Engineer: The target is a bacterial DUF695 domain-containing protein.

Target sequence: MANKLEVSFNSPQCGFMSIGFADGLQEFHTTTAHAPHESALPELLQILTVLLDENAKENEFVLRWNREPEEFDFRFARGEAENLLLEIYQYPGEARRAAERELVFAHAGSLRDTIEAFHATFAQLYADKDTDEFEFNWRQPFPLREFEIFEKKLKRGNV

Starting minibinder sequence: RSELARVIEHVIREMAARFSGPLADRLLREAREALEAGSPEALDRSVRLLFEVYENFAGGTGDRLLFYLMRDLNEARLRDRFRRH

Predicted complex (target, then binder):
């Protein structure tokens, strides 16, 4: 039986940042190398924000997350009864050949619980950004605008 | 010996083979001492010292083996934190 999803970033160092997922049945961890994927954090926040919009027509999103040499797709699929499926696919390299991909993590659970797990780790990154020298170490600023939009959507709840 | 400690030791060896001089030698000595101390806080300090070596000496060199090791080091630190909870 899977627990609620735990999500955690490590604070960035020298352009490296790791993200981890665990639910009591599976664990998955990966690190992105700096630079080539500047939009990964803002895109993740944008996806999480849209998943909270009951009126949005899109129910499926794919975020690219590049580890080098391996590449990943984080797939989010919103289902019935406020459920969310998170799947992580691994490719051996940038060619991203479908025949070579492997499902390496999957979690199905409450939409709200899963999105709150992402919020908790983004909130920790934001709270620590000055102590961590986030922009120096990630080589990108913290995506504050996207984070604020996401938090506002999350905190409105049933509006 | 934990996965994190093994990865730290591997990185120390590879850095010691690549870099020398007063700063590199001091940072790597401190990282070894922290590794030997072995507490969670000491291992975290060792990791931070190795990233300091990387920032000072490895950036822009194109050293692919060391690049992959630093990636693995940061993952090992995160896995170690997860498993403590």
């Amino acid at each position: 039986m899977a627990n609620k999803l735990e999500v955690s970033f490590n604070s960035p160092q020298c352009g490296f940042m790791s993200i981890g997922f665990a639910d009591g049945l599976q664990e998955f961890h990966t690190t992105t190398a700096h630079a080539p994927h500047e939009s990964a954090l803002p895109e993740l926040l944008q996806i999480l924000t849209v998943l909270l919009d009951e009126n949005a027509k899109e129910n499926e999103f794919v975020l690219r997350w590049n580890r080098e040499p391996e590449e990943f797709d984080f797939r989010f699929a919103r289902g019935e009864a406020e459920n969310l499926l998170l799947e992580i696919y691994q490719y051996p390299g940038e060619a991203r050949r479908a025949a070579e991909r492997e499902l390496v993590f999957a979690h199905a659970g409450s939409l709200r619980d899963t999105i709150e797990a992402f919020h908790a780790t983004f909130a920790q990154l934001y709270a620590d950004k000055d102590t961590d020298e986030f922009e120096f170490n990630w080589r990108q600023p913290f995506p504050l605008r996207e984070f604020e939009i996401f938090e506002k959507k999350l905190k409105r709840g049933n509006v | 010996r934990s996965e994190l400690a093994r990865v730290i030791e591997h990185v120390i060896r590879e850095m010691a083979a690549r870099f020398s001089g007063p700063l590199a030698d001091r940072l790597l000595r401190e990282a070894r001492e922290a590794l030997e101390a072995g507490s969670p806080e000491a291992l975290d300090r060792s990791v931070r010292l190795l990233f300091e070596v990387y920032e000072n000496f490895a950036g822009g060199t194109g050293d692919r083996l060391l690049f992959y090791l630093m990636r693995d080091l940061n993952e090992a630190r995160l896995r170690d934190r997860f498993r403590r909870h």

Analyst: Every structure and binding outcome here is a computed prediction, presumably a reasonable guess, and none is measured.

Engineer: The first trial is p.Arg71Ser, in binder helix 4. Arg71 touches target Phe16, Thr31 and Arg67, hydrogen-bonds to Glu68's backbone and pairs with Glu70. Should this variant bind worse than the start?

Analyst: Yes, it is predicted to bind worse. Its placement is uncertain, but serine is probably too short to reach those acidic target residues, and nothing here compensates.

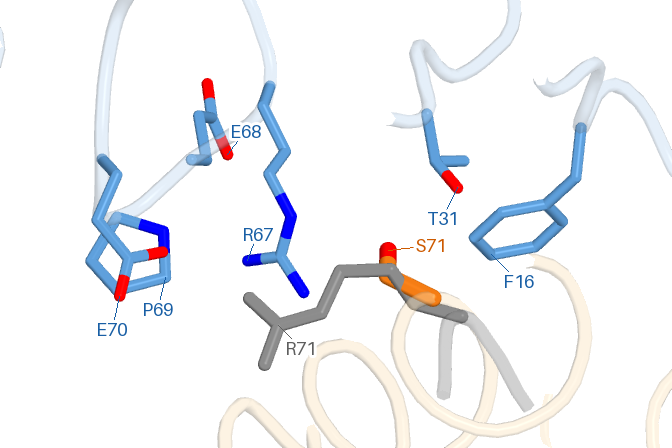
The p.Arg71Ser site, with the old side chain gray, the new one orange, and target residues including Phe16, Thr31 and Glu70 blue. Here and below, any dashes link polar atoms that lie close in one sampled model; the text follows the consensus of the predictions, so the two can differ.

Engineer: How does p.Arg71Trp fare, with those same contacts at stake?

Analyst: Far worse, by prediction, with no reliable pose. Bulk apparently cannot replace arginine's polar contacts.

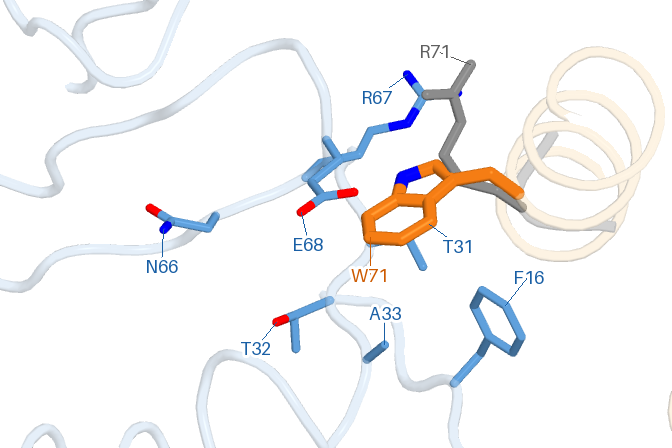
The p.Arg71Trp site with target Phe16, Thr31 and Arg67.

Engineer: Binder Asp72 forms a salt bridge with target Arg67. Would p.Asp72Arg be a step backward?

Analyst: Yes, predicted binding worsens greatly. The geometry is unresolved, but reversing the charge likely turns attraction into repulsion.

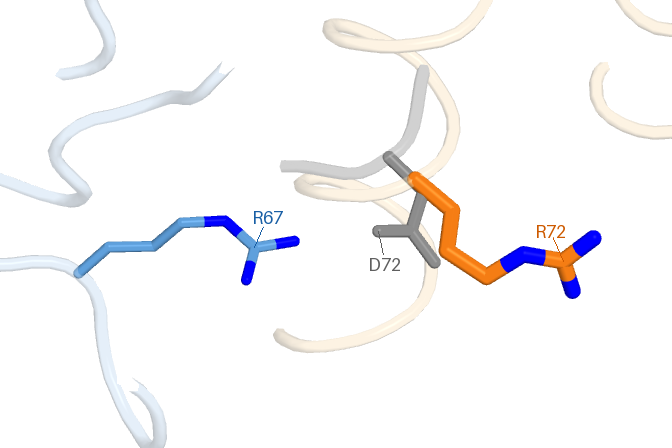
The p.Asp72Arg site with target Arg67.

Engineer: Binder Glu55, in helix 3, touches target Cys14 and Phe136 and pairs with Arg139. Binder Phe82 rests on target strand residues Ser8, Gly20, Phe21, Ala22 and His29. Should p.Glu55Lys with p.Phe82Leu bind worse?

Analyst: Yes, it should bind far worse, and it has no dependable placement. Lysine may repel target Arg139 and leucine may cover less surface, but their effects cannot be separated.

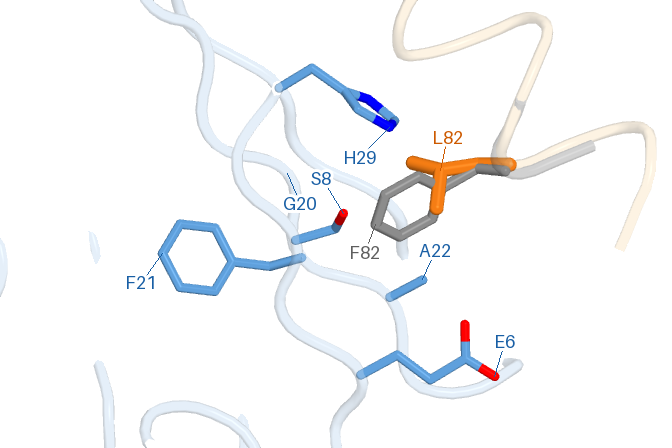
The p.Phe82Leu site, overlaid on the earlier design's pose, with target Ser8, Ala22 and His29.

Engineer: How does p.Glu55Phe fare alone, replacing that partner of target Arg139?

Analyst: It is expected to fare far worse. No trustworthy pose emerges, though an uncharged ring would forfeit the salt bridge and might crowd the site.

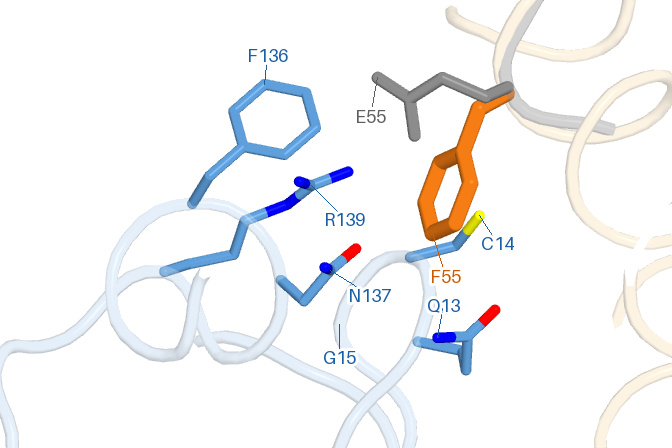
The p.Glu55Phe site, overlaid on the earlier design's pose, with target Cys14, Phe136 and Arg139.

Engineer: Binder Phe51 lies against target Gln13, Cys14 and Phe16. Binder Glu75 touches target Thr30, hydrogen-bonds to Thr31 and pairs with Arg67. Would p.Phe51Trp with p.Glu75Asp be a setback?

Analyst: Yes, a large predicted setback, with the new contacts uncertain. Tryptophan could be too big, aspartate too short, or both.

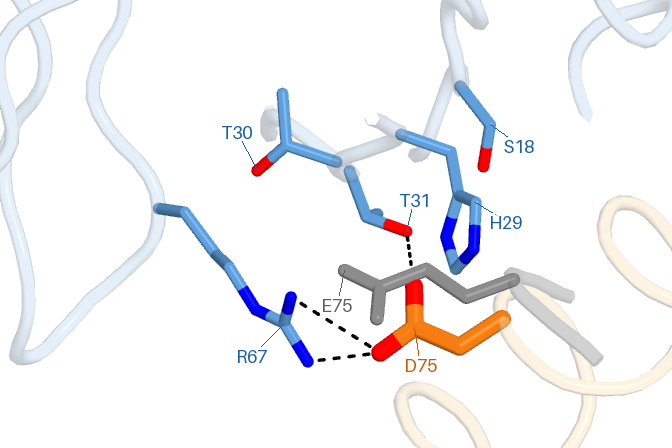
The p.Glu75Asp site with target Thr30, Thr31 and Arg67.

Engineer: Binder Leu78, in helix 4, sits against target Asn10, Ser18, Ile19 and His29. Should p.Leu78His bind worse than the running best, still the start?

Analyst: No, it should bind better, and it becomes the running best. His78 packs against target Ser8, Phe9, Asn10, Ser18 and Ile19 and hydrogen-bonds to Ser8's backbone. A polar ring plausibly suits this partly polar surface, although binder Arg81 loses its hydrogen bonds there.

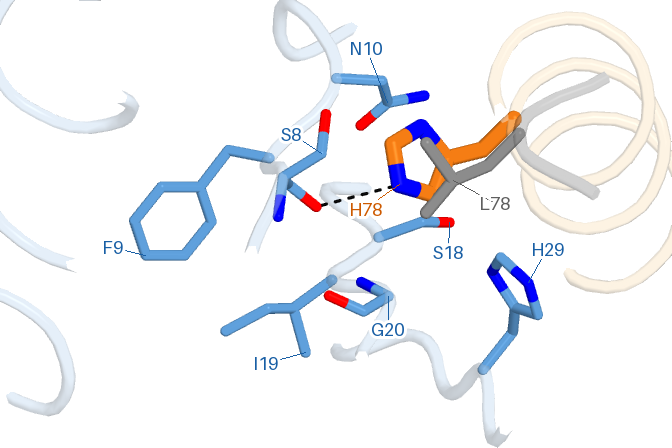
The p.Leu78His site with target Ser8, Phe9, Asn10 and Ser18.

Engineer: Binder Phe67 contacts target Phe16 and Ala33, while binder Glu55 still meets target Cys14, Phe136 and Arg139. How does p.Glu55Asp with p.Phe67Arg compare with the running best?

Analyst: It fares far worse in the prediction. Asp55 keeps target Cys14 and Arg139 but loses Phe136. The binder's new arginine keeps target Phe16 and pairs with Glu68, but leaves Ala33. Lost packing may outweigh the added salt bridge, though neither mutation is isolated.

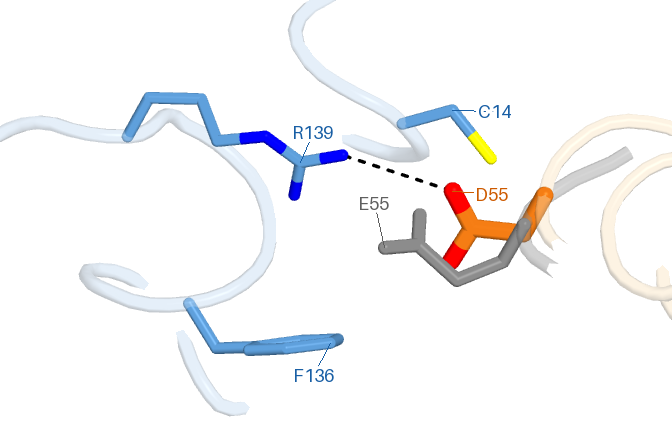
The p.Glu55Asp site with target Cys14, Phe136 and Arg139.

Engineer: Binder Arg83 lies against target Glu27 in a salt bridge. Would p.Arg83Glu be a step backward?

Analyst: Yes, computed binding worsens. Glu83 puts a negative charge beside target Glu27, so repulsion is the likely cause.

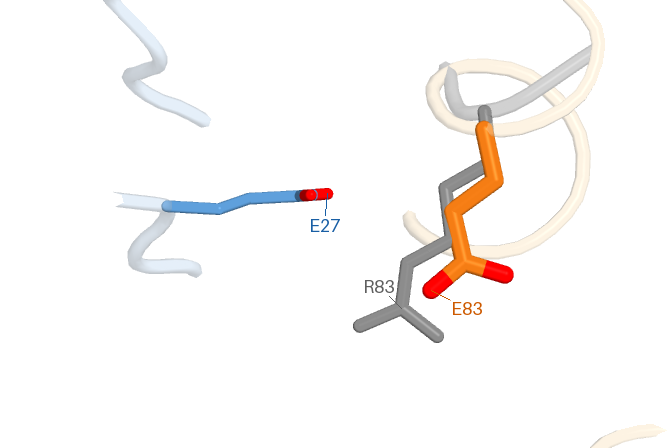
The p.Arg83Glu site with target Glu27.

Engineer: Binder Phe82 now touches target Glu27 as well as its earlier strand patch. Should p.Phe82Gly bind worse than the running best?

Analyst: Yes, far worse is the expectation, and the binder cannot be placed reliably. Glycine removes the ring covering that patch and may also loosen helix 4.

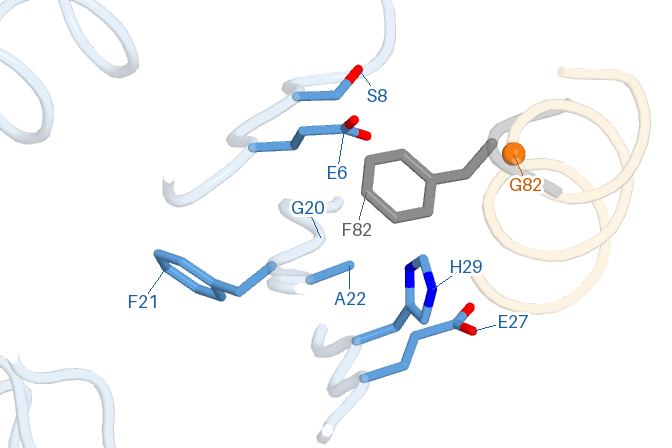
The p.Phe82Gly site, overlaid on the earlier design's pose, with target Gly20, Phe21, Ala22 and His29.

Engineer: How does p.Glu55Ser fare, at the position touching target Cys14, Phe136 and Arg139?

Analyst: It is predicted to fare worse. Ser55 only grazes target Cys14, and losing both the salt bridge and the Phe136 contact probably accounts for the decline.

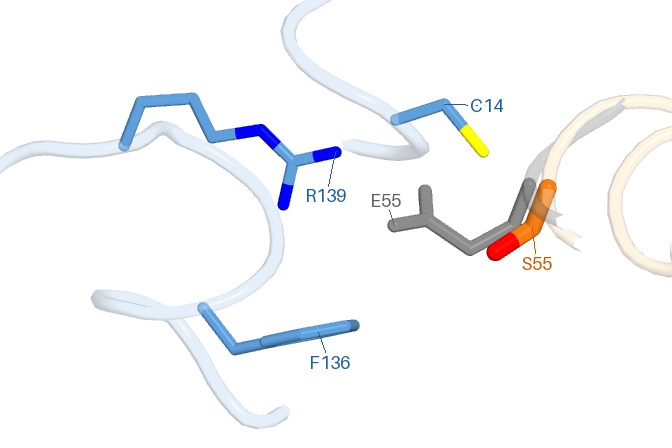
The p.Glu55Ser site with target Cys14, Phe136 and Arg139.

Engineer: Binder loop residues Gly59 and His85 make no lasting contact with the target. Would p.Gly59Glu with p.His85Arg set the binder back?

Analyst: No, it is a predicted step forward, and both join the running best. Glu59 pairs with target Arg139, and Arg85 with target Glu6, while binder Glu55 gives up target Cys14 and Arg139. Matching charges at the edges of the site probably helps, but neither mutation can take individual credit.

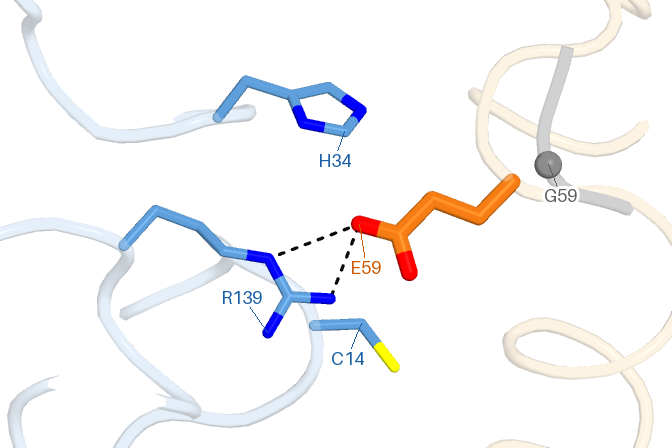
The p.Gly59Glu site with target Cys14, His34 and Arg139.

Engineer: Binder Glu75 touches target His29 and Thr30, hydrogen-bonds to Thr31 and pairs with Arg67. Should p.Glu75Tyr bind worse?

Analyst: Yes, it should bind far worse than the running best. Tyr75 still rests on target His29 and Thr30, but the hydrogen bonds and salt bridge disappear. Packing alone seems insufficient here.

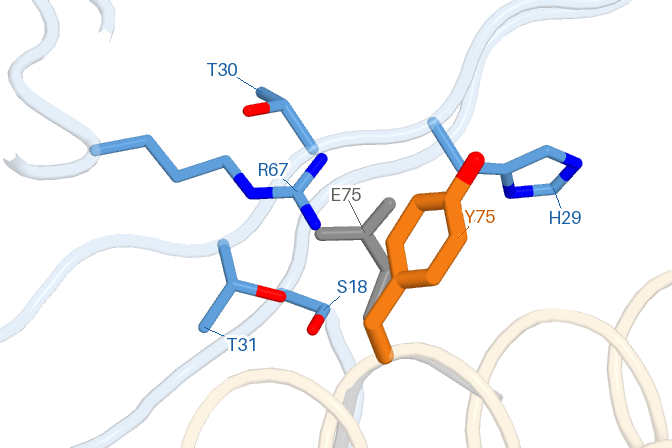
The p.Glu75Tyr site with target His29, Thr30, Thr31 and Arg67.

Engineer: Binder Arg71 currently touches target Phe16, Thr31 and Arg67 and hydrogen-bonds to Glu68's backbone. How does p.Arg71Trp fare in this background?

Analyst: Again far worse, as modelled. Trp71 keeps the packing and adds target Thr32 and Ala33, but loses the bond to Glu68. Binder Phe67 loses target Ala33, and binder Asn74 loses target Phe16, suggesting that the large ring displaces its neighbours.

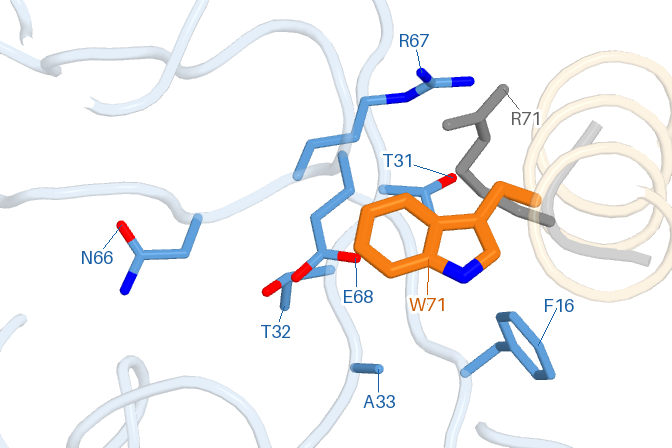
The p.Arg71Trp site with target Phe16, Thr32, Ala33 and Glu68.

Engineer: Binder Arg71 has those same contacts, with its positive charge near target Arg67's. Binder Asn74 hydrogen-bonds to target Asn10 and Ser18 and touches Phe16. Would p.Arg71Ser with p.Asn74Asp be a step backward?

Analyst: No, a large step forward in predicted binding, and both are kept. Ser71 still touches target Phe16 and Thr31, without a like charge beside Arg67. Asp74 retains asparagine's contacts and adds a hydrogen bond to target Ser18's backbone. Binder Glu55 regains target Arg139 but leaves Phe136, and binder Glu75 loses its hydrogen bonds to target Thr31.

The added bond and reduced repulsion may work together. Serine alone is unfavorable in the starting design, but Asp74 is never tried alone and the background has changed, so the gain belongs to the pair.

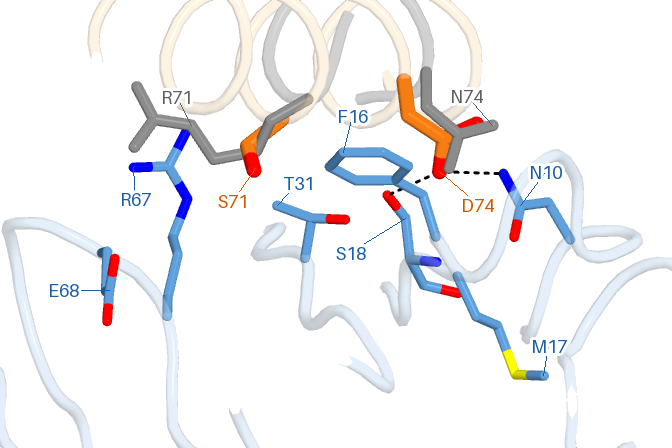
The p.Arg71Ser and p.Asn74Asp sites with target Asn10, Phe16, Ser18, Thr31 and Arg67.

Engineer: Which design is best overall?

Analyst: The one carrying p.Gly59Glu, p.Arg71Ser, p.Asn74Asp, p.Leu78His and p.His85Arg. It is predicted to bind far better than the start, with a confidently modelled interface.

Final sequence: RSELARVIEHVIREMAARFSGPLADRLLREAREALEAGSPEALDRSVRLLFEVYENFAEGTGDRLLFYLMSDLDEARHRDRFRRR

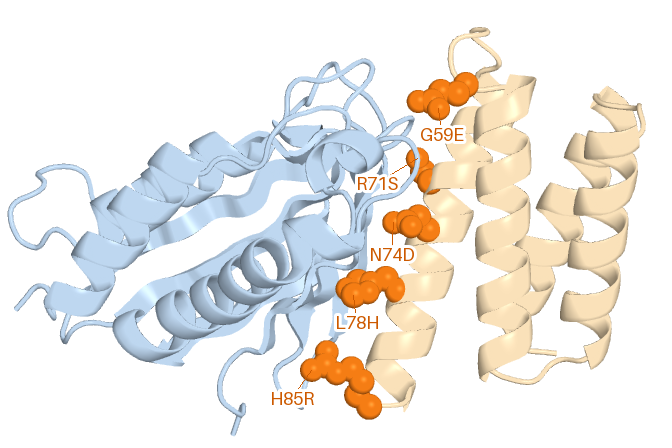
The final complex, with the target pale blue, the binder pale orange and side chains differing from the start as orange spheres.

Engineer: What does this target want from a binder?

Analyst: The predictions favor nonpolar packing around target Phe16, supplied by binder Phe51, Tyr54, Phe67 and Met70, though none of these is varied alone. Along the target's strands, they favor a hydrogen-bonding histidine at binder position 78, an aromatic ring at 82, and small Ser71 together with Asp74.

They also favor complementary charges: binder Glu55 and Glu59 facing target Arg139, binder Asp72 and Glu75 facing target Arg67, and binder Arg83 and Arg85 facing target Glu27 and Glu6, respectively. They argue against reversing the charge at binder position 72 or 83, removing the acid at 55 or 75, placing tryptophan at 71, or stripping the ring from 82.